# Shaping a minibinder for the Aeromicrobium PNKP phosphatase domain

The target is the polynucleotide kinase PNKP phosphatase domain-containing protein from Aeromicrobium.

Target sequence: MSESRPAVLFDLDGTLCDTRSIEHLVTGDEPDYRAFHAASARCPADPVVAEAARAAHREGRAVVIVSSREFIWRDLTMDWLVSHEIPYDGLYLRYSSDFRPAAVVKAELLGHVREDGFRPVAAWENHDAILDLWRESGIAEVHDARVESAQSP

Starting minibinder: GLERFLALVDELLAKPEPSDADLETVANGLVEVIAEFPDVPEVQEAAKAALRDMKEDGPDEYIDRAMATSNALSKELQRRLRKIDNAR

Here is the predicted structure of the unmutated complex.
């Protein structure tokens, strides 16, 4: 307990990163995930979620990004986080050519987060399956970005 | 760099009908990965199997093994980067 760092988990696309303007690239008959991820570099940060990350950092909690983006997009993701001044202590991504459902991927990534000495105490996410995963994984404070972000109606 | 091979496979997968030149570009990347990761058995085995299949089997088997190489490489790269980040 005294050796682990309290951490807040943040999902990226649709949570920290407001991707609503580019969702059309992946919802049609021929989804273009390369175009979507390339375009995400120009998407704004959600101001409510970004402030939650900055507040967690000021309070001494680790900020840990857990995303189902593939590892190939790591440099783009790091540049985006830096340019939007999102403090982060960890970045955990889906492996390349990993086509498993996001919940399976993020369950594995949570294991790595814990192995690395982080103790998740809160999480921000926008997908039901991942919100359920976090609640079932012993994370006490789970925030649904569809309700608690600037993206919510 | 480290992500170059991952990008090559991603570009290959985006094409419904990859050309022989596309397959050869990925094969050159496989040779580079074998040289760069000599002590990572999963990467070595997947990459060498892919190069063997390029010469002997059809493109579907080759593409599957290139994907397996990409997966194994990204696992190793993320593992290494986590260790570097956490050591600070």
């Amino acid at each position: 307990m005294s050796e682990s760092r309290p951490a807040v988990l943040f999902d990226l696309d649709g949570t920290l990163c407001d991707t609503r303007s580019i969702e059309h690239l992946v919802t049609g008959d021929e989804p273009d995930y390369r175009a979507f991820h390339a375009a995400s570099a120009r998407c704004p940060a959600d101001p409510v979620v970004a402030e939650a990350a900055r507040a967690a950092h000021r309070e001494g909690r680790a900020v840990v990004i857990v995303s189902s983006r593939e590892f190939i997009w790591r440099d783009l993701t790091m540049d985006w986080l830096v340019s939007h001044e999102i403090p982060y202590d960890g970045l955990y991504l889906r492996y390349s050519s990993d086509f498993r459902p996001a919940a399976v991927v993020k369950a594995e990534l949570l294991g790595h987060v814990r192995e690395d000495g982080f103790r998740p105490v809160a999480a921000w996410e926008n997908h039901d399956a991942i919100l359920d995963l976090w609640r079932e994984s012993g994370i006490a404070e789970v925030h649904d970005a569809r309700v608690e972000s600037a993206q919510s109606p | 760099g480290l992500e170059r091979f991952l990008a090559l496979v991603d570009e290959l997968l985006a094409k419904p009908e990859p050309s022989d030149a596309d397959l050869e570009t990925v094969a050159n990347g496989l040779v580079e990965v074998i040289a760069e990761f000599p002590d990572v058995p999963e990467v070595q085995e997947a990459a060498k199997a892919a190069l063997r299949d390029m010469k002997e089997d059809g493109p579907d088997e080759y593409i599957d093994r290139a994907m397996a190489t990409s997966n194994a490489l990204s696992k190793e790269l993320q593992r290494r980067l986590r260790k570097i980040d956490n050591a600070r």

All structures and binding effects described here are predicted by computer, and none has been measured.

## Helix 4 and the target's aromatic residues

What does Q78S do to the starting design, our first parent? Predicted binding stays about the same, and the parent is retained. Gln78, on the binder's helix 4, rests against the target's Phe71, Leu93 and Tyr95 and hydrogen-bonds to the Leu93 backbone. Serine only grazes Phe71 and Tyr95, and the contacts do not explain why that loss costs so little.

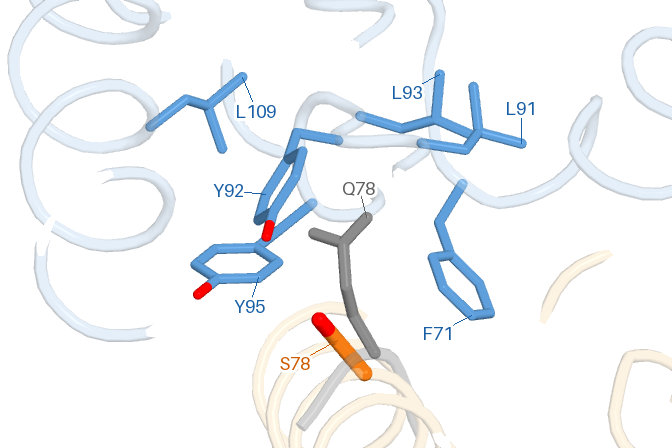
Q78S near target Phe71, Leu93 and Tyr95, with the old side chain gray, the new one orange and target residues blue. Only one of the repeated predictions is pictured each time, with dashes for its possible hydrogen bonds; the text goes by what most predictions agree on, which may be fewer bonds.

How does L77R fare, one position earlier? It underperforms badly in silico. The parent's Leu77 lies against target Phe71, whereas the variant cannot be placed reliably on the target. A charged side chain is probably a poor substitute in this greasy contact.

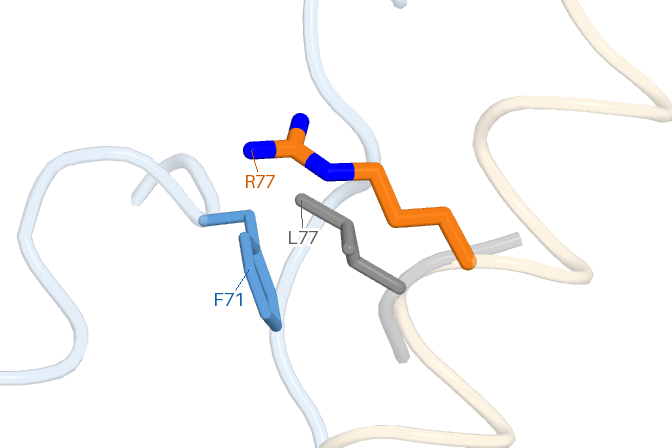
L77R beside target Phe71.

What about R82W, farther along the helix? This replacement is predicted to diminish binding sharply. Binder Arg82 leans on the target's Tyr92 and His112 and forms a salt bridge with Asp116. With tryptophan, no dependable complex emerges, perhaps because a rigid, neutral ring offers neither arginine's charge nor its flexible reach.

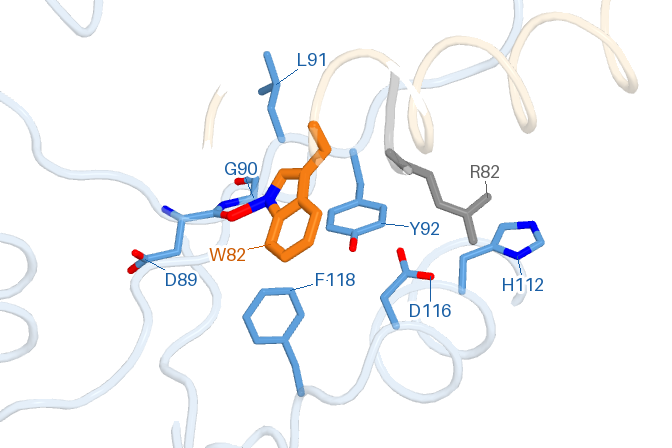
R82W among target Tyr92, His112 and Asp116.

## Contacts with the target's loops

Does L6V, on helix 1, make a difference? Yes, it underperforms the parent in silico. Binder Leu6 touches the target's Phe71 and Ile72; valine keeps Ile72 but trades Phe71 for Ser96. Binder Asp10 also ends up near the like-charged target Glu70. Both the lost hydrophobic contact and the repulsion may contribute.

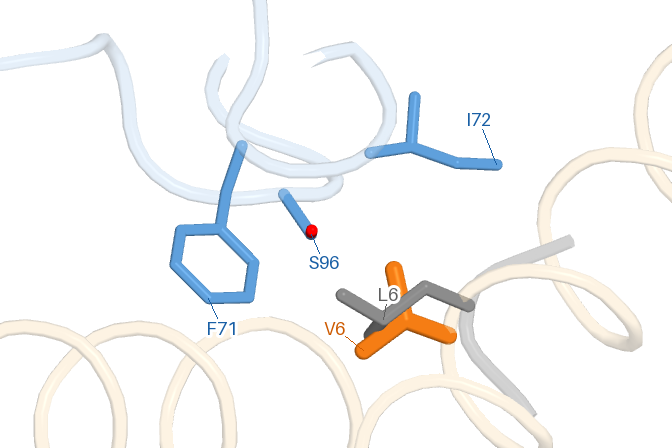
L6V with target Phe71, Ile72 and Ser96.

Back on helix 4, what follows from K75Y? Predicted binding falls steeply. Binder Lys75 lies along target Tyr95, and the tyrosine variant finds no convincing docking arrangement. Lysine's flexible hydrocarbon stem can drape over a ring, so a stiff aromatic may simply not fit the same space.

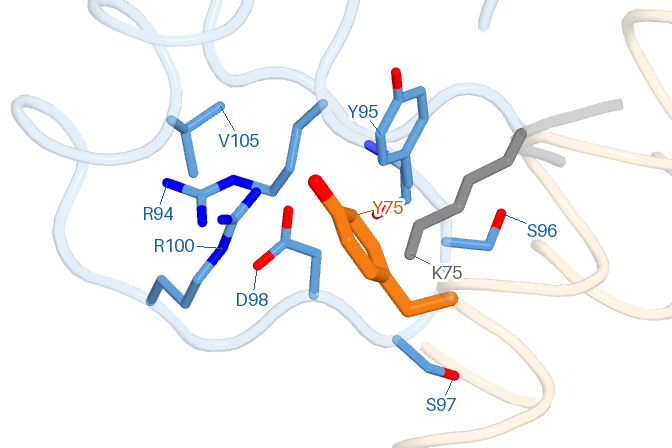
K75Y laid onto the parent's pose, near target Tyr95, Ser96 and Asp98.

## Helix 3, behind the interface

What happens with M54Y? The variant outperforms the parent in silico and takes its place. Neither methionine nor tyrosine at this helix 3 position keeps a steady contact with the target, so the contacts leave the gain unexplained. An effect on the binder's own fold is one possibility.

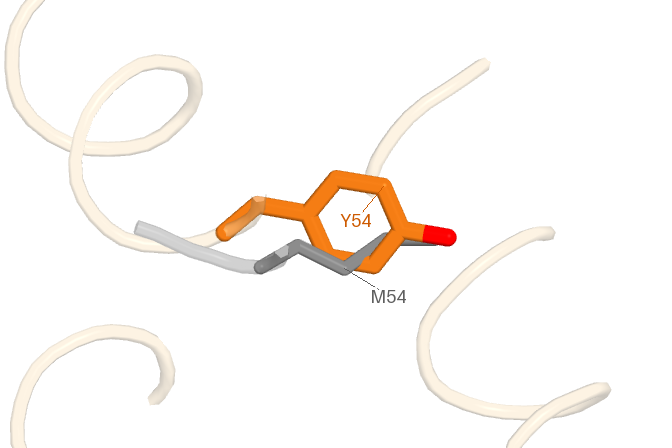
M54Y, with no target residue close enough to be drawn.

## Around the target's Phe71, Arg74 and Arg34

How do E3M+I84R, on helices 1 and 4, behave together? The pair is predicted to boost binding, and both replacements carry forward. Binder Glu3 sits near target Asp75, acid against acid; methionine removes that repulsion and settles onto the target's Phe71 and Ile72.

Binder Ile84 has no lasting target contact, while Arg84 brings a positive charge close to target Arg74. A contact between binder Asn86 and target Asp116 also disappears. The chemistry looks more favorable at position 3, but neither replacement is tested alone.

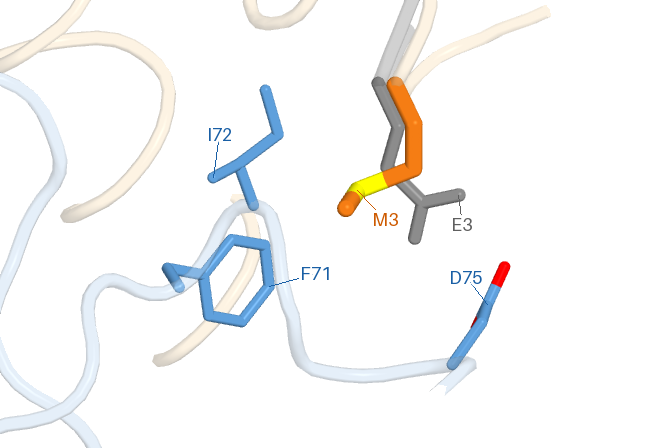
E3M beside target Phe71, Ile72 and Asp75.

What does the larger side chain of L81W bring to helix 4? It performs on a par with the parent in silico and is not kept. Binder Leu81 contacts the target's Phe71 and Arg74, while tryptophan meets Arg74, Met78 and Leu91. Binder Gln78 also picks up target Tyr95. The new packing may roughly offset the lost Phe71 contact.

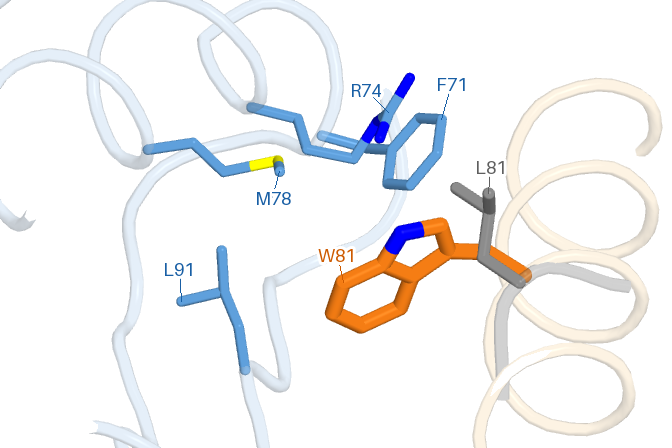
L81W among target Phe71, Arg74, Met78 and Leu91.

Does removing a charge from helix 1 with E11Q matter? Predicted binding hardly moves, so the parent stays. Binder Glu11 only brushes target Arg34, and glutamine makes no persistent contact, suggesting there is little here to lose.

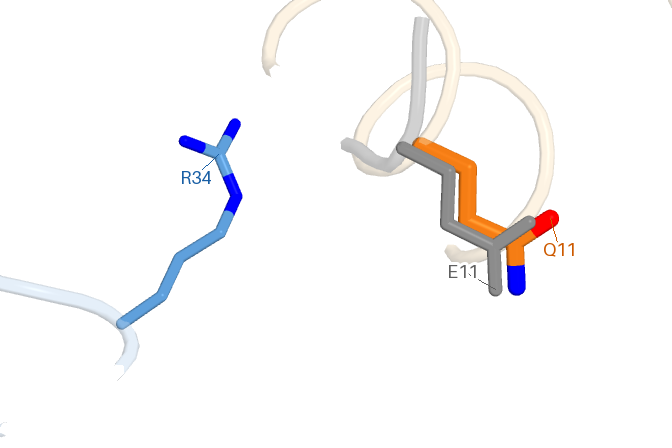
E11Q near target Arg34.

What comes of M3L+D10W, both on helix 1? This variant underperforms in silico. At binder position 3, leucine keeps methionine's contact with target Phe71 but loses Ile72. At position 10, tryptophan lies against the target's Arg34 and Ile72 but cannot form aspartate's salt bridge to Arg34. Either loss, or both, could be responsible.

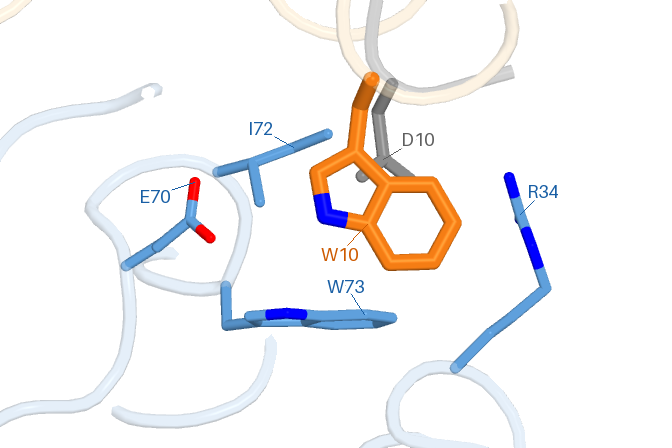
D10W with target Arg34, Glu70, Ile72 and Trp73.

## The target's strand and the loops beside it

And how does D10W+Q78L compare with the parent? It is predicted to diminish binding greatly. Binder Trp10 spreads over the target's Arg34, Glu70, Ile72 and Trp73, and binder Glu11 takes over the salt bridge to Arg34 from Asp10. At binder position 78, leucine touches the target's Phe71 and Tyr95 but gives up glutamine's packing and backbone hydrogen bond at Leu93. Added hydrophobic contact apparently fails to compensate for the original polar pairings, though the two replacements cannot be judged separately.

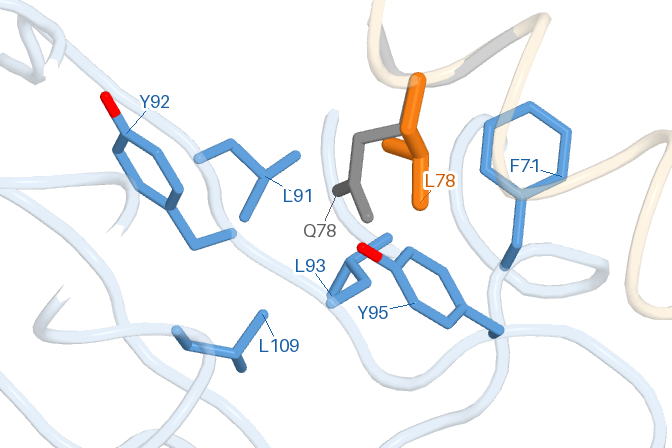
Q78L near target Phe71, Leu93 and Tyr95.

What is the effect of D85L, near the end of helix 4? It outperforms the parent in silico, and the variant becomes the new parent. Binder Asp85 has no stable partner on the target, but leucine nestles against the target's Tyr88, Gly90 and Leu91, where a loop runs into a strand. Covering this patch with a nonpolar side chain plausibly explains the gain.

Other contacts shift too. Binder Met3 reaches target Arg74, binder Asp10 adds a backbone hydrogen bond with target Arg34, and binder Gln78 meets target Tyr92, while binder Leu6 loses touch with target Phe71.

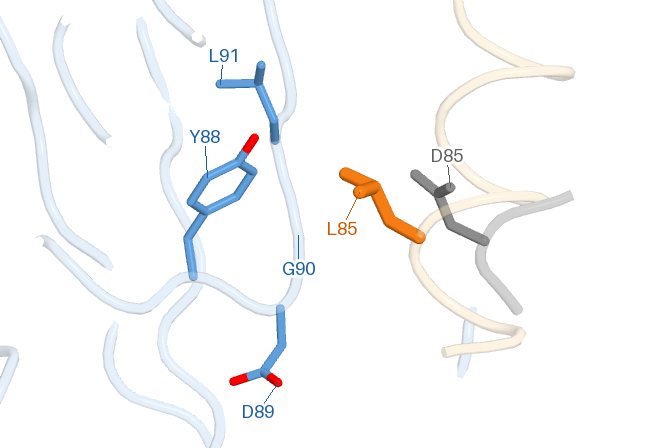
D85L beside target Tyr88, Asp89, Gly90 and Leu91.

Does A7E, on helix 1, change anything? In silico it ties with the parent and is set aside. Binder Ala7 scarcely reaches target Ile72, whereas glutamate rests against it. A charged side chain may gain little from such a nonpolar neighbor.

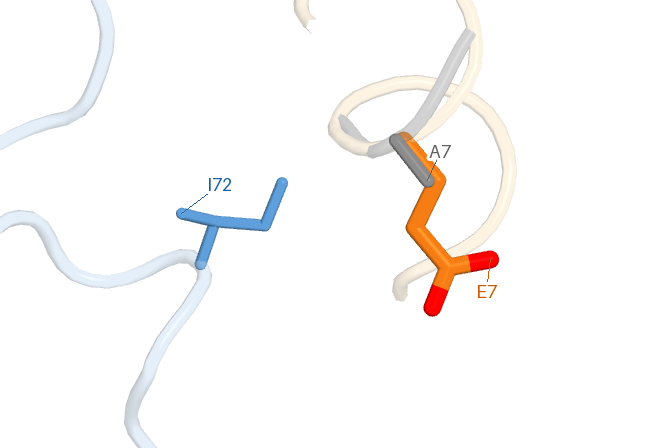
A7E next to target Ile72.

## Helix 4 along the target's Leu93 to Phe99

Where does M67H+Q78S land? The combination underperforms the parent in silico. Binder Met67 contacts target Phe99, while histidine instead touches and hydrogen-bonds to target Ser97. Binder Ser78 keeps the target's Phe71 and Tyr95 but loses Tyr92 and Leu93, including the backbone hydrogen bond. Since Q78S alone is neutral in the starting design, suspicion falls on M67H, although glutamine may matter more in this parent.

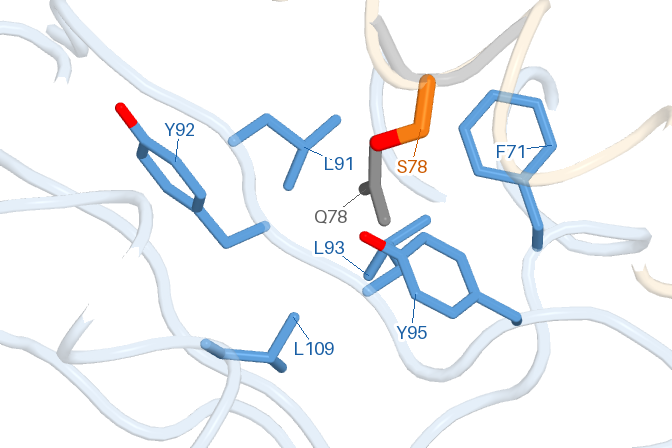
Q78S with target Phe71, Tyr92, Leu93 and Tyr95.

How about N71H? Predicted binding is essentially unchanged, and asparagine stays. Binder Asn71 hydrogen-bonds to the backbone of target Ser96; histidine exchanges that bond for packing against Tyr95, Ser96 and Asp98 in the same loop. The trade appears about even.

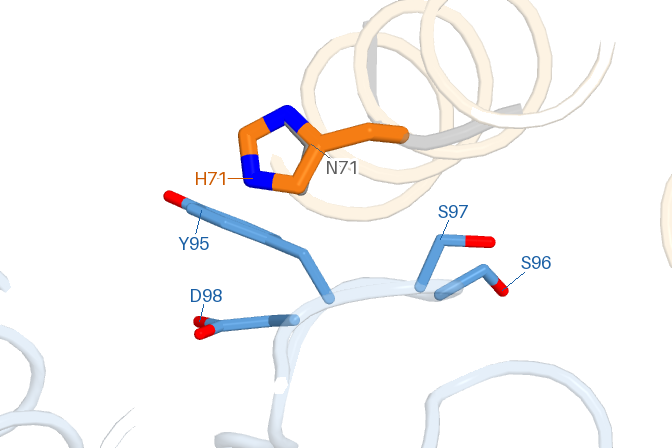
N71H near target Tyr95, Ser96, Ser97 and Asp98.

What does Q78M do, with a side chain of similar length? It underperforms by a wide margin in silico, yielding no trustworthy model of the complex. The parent's Gln78 fits among the target's Phe71, Tyr92, Leu93 and Tyr95 and hydrogen-bonds to the Leu93 backbone. Losing that bond is unlikely to be the whole story, given the earlier tolerance of serine. Perhaps a small polar residue leaves the target backbone open to water, while a long nonpolar one covers it without satisfying it.

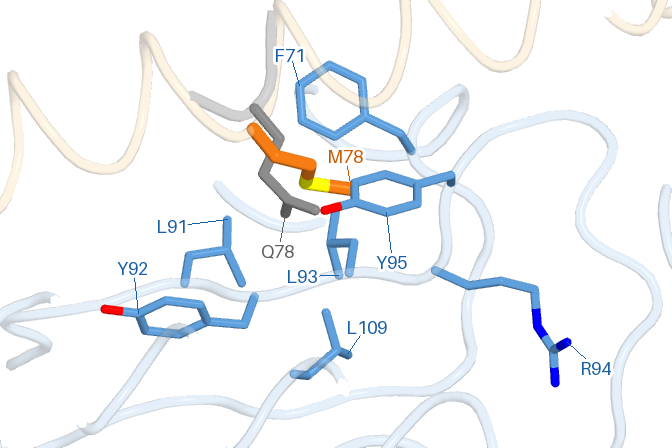
Q78M laid onto the parent's pose, among target Phe71, Tyr92, Leu93 and Tyr95.

And S74N, a helical turn away? This replacement is predicted to diminish binding severely. Binder Ser74 tucks against the target's Phe71, Tyr95 and Ser96 and hydrogen-bonds to the Ser96 backbone. The asparagine variant has no well-defined placement on the target. Because asparagine can also form hydrogen bonds, its extra size or different geometry is the likelier problem.

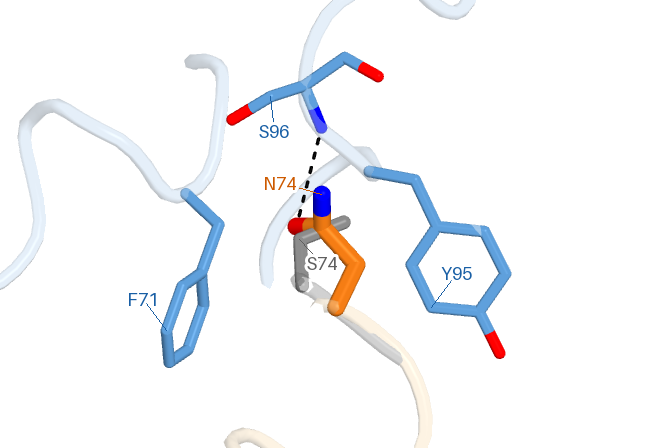
S74N beside target Phe71, Tyr95 and Ser96.

## The whole interface

The best design of the series carries E3M+M54Y+I84R+D85L. It far outperforms the starting design in silico, and its interface is predicted with confidence.

Its sequence: GLMRFLALVDELLAKPEPSDADLETVANGLVEVIAEFPDVPEVQEAAKAALRDYKEDGPDEYIDRAMATSNALSKELQRRLRKRLNAR

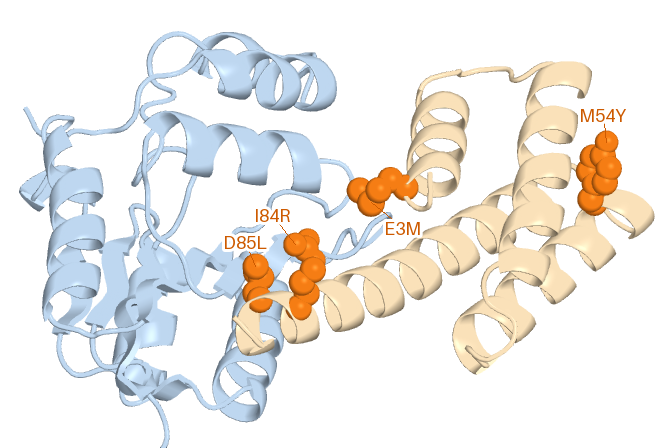
The whole final complex, with the target pale blue, the binder pale orange and side chains that differ from the start as orange spheres.

## What this target wants from a binder

The predictions favor a binder that lays helix 4 along the target's Tyr88 to Phe99 stretch and joins with helix 1 to surround target Phe71. Nonpolar side chains suit that ring, as with binder Met3 and Leu77, and leucine is preferred over valine at position 6. Binder Leu85 covers the target's Tyr88, Gly90 and Leu91, and binder Met67 reaches target Phe99. Away from the interface, the binder's Tyr54 is favored for reasons the contacts do not reveal.

Among the binder's polar residues, the models favor a small serine at 74 for the target's Ser96 backbone, a flexible lysine at 75, and a polar residue at 78, where glutamine reaches the target's Leu93 backbone. Opposite charges pair binder Arg82 with the target's Glu115 and Asp116, and binder Asp10 with target Arg34, although Asp10 is only ever replaced alongside another residue. Binder positions 7, 11, 71 and 81 tolerate the replacements tried without a predicted gain.

The predictions argue against arginine at binder position 77, added bulk at 74, aromatic rings at 75 or 82, and long nonpolar side chains at 78. Extra hydrophobic packing looks most useful where it replaces an idle or repelled charge, and risky where it displaces an existing salt bridge or hydrogen bond.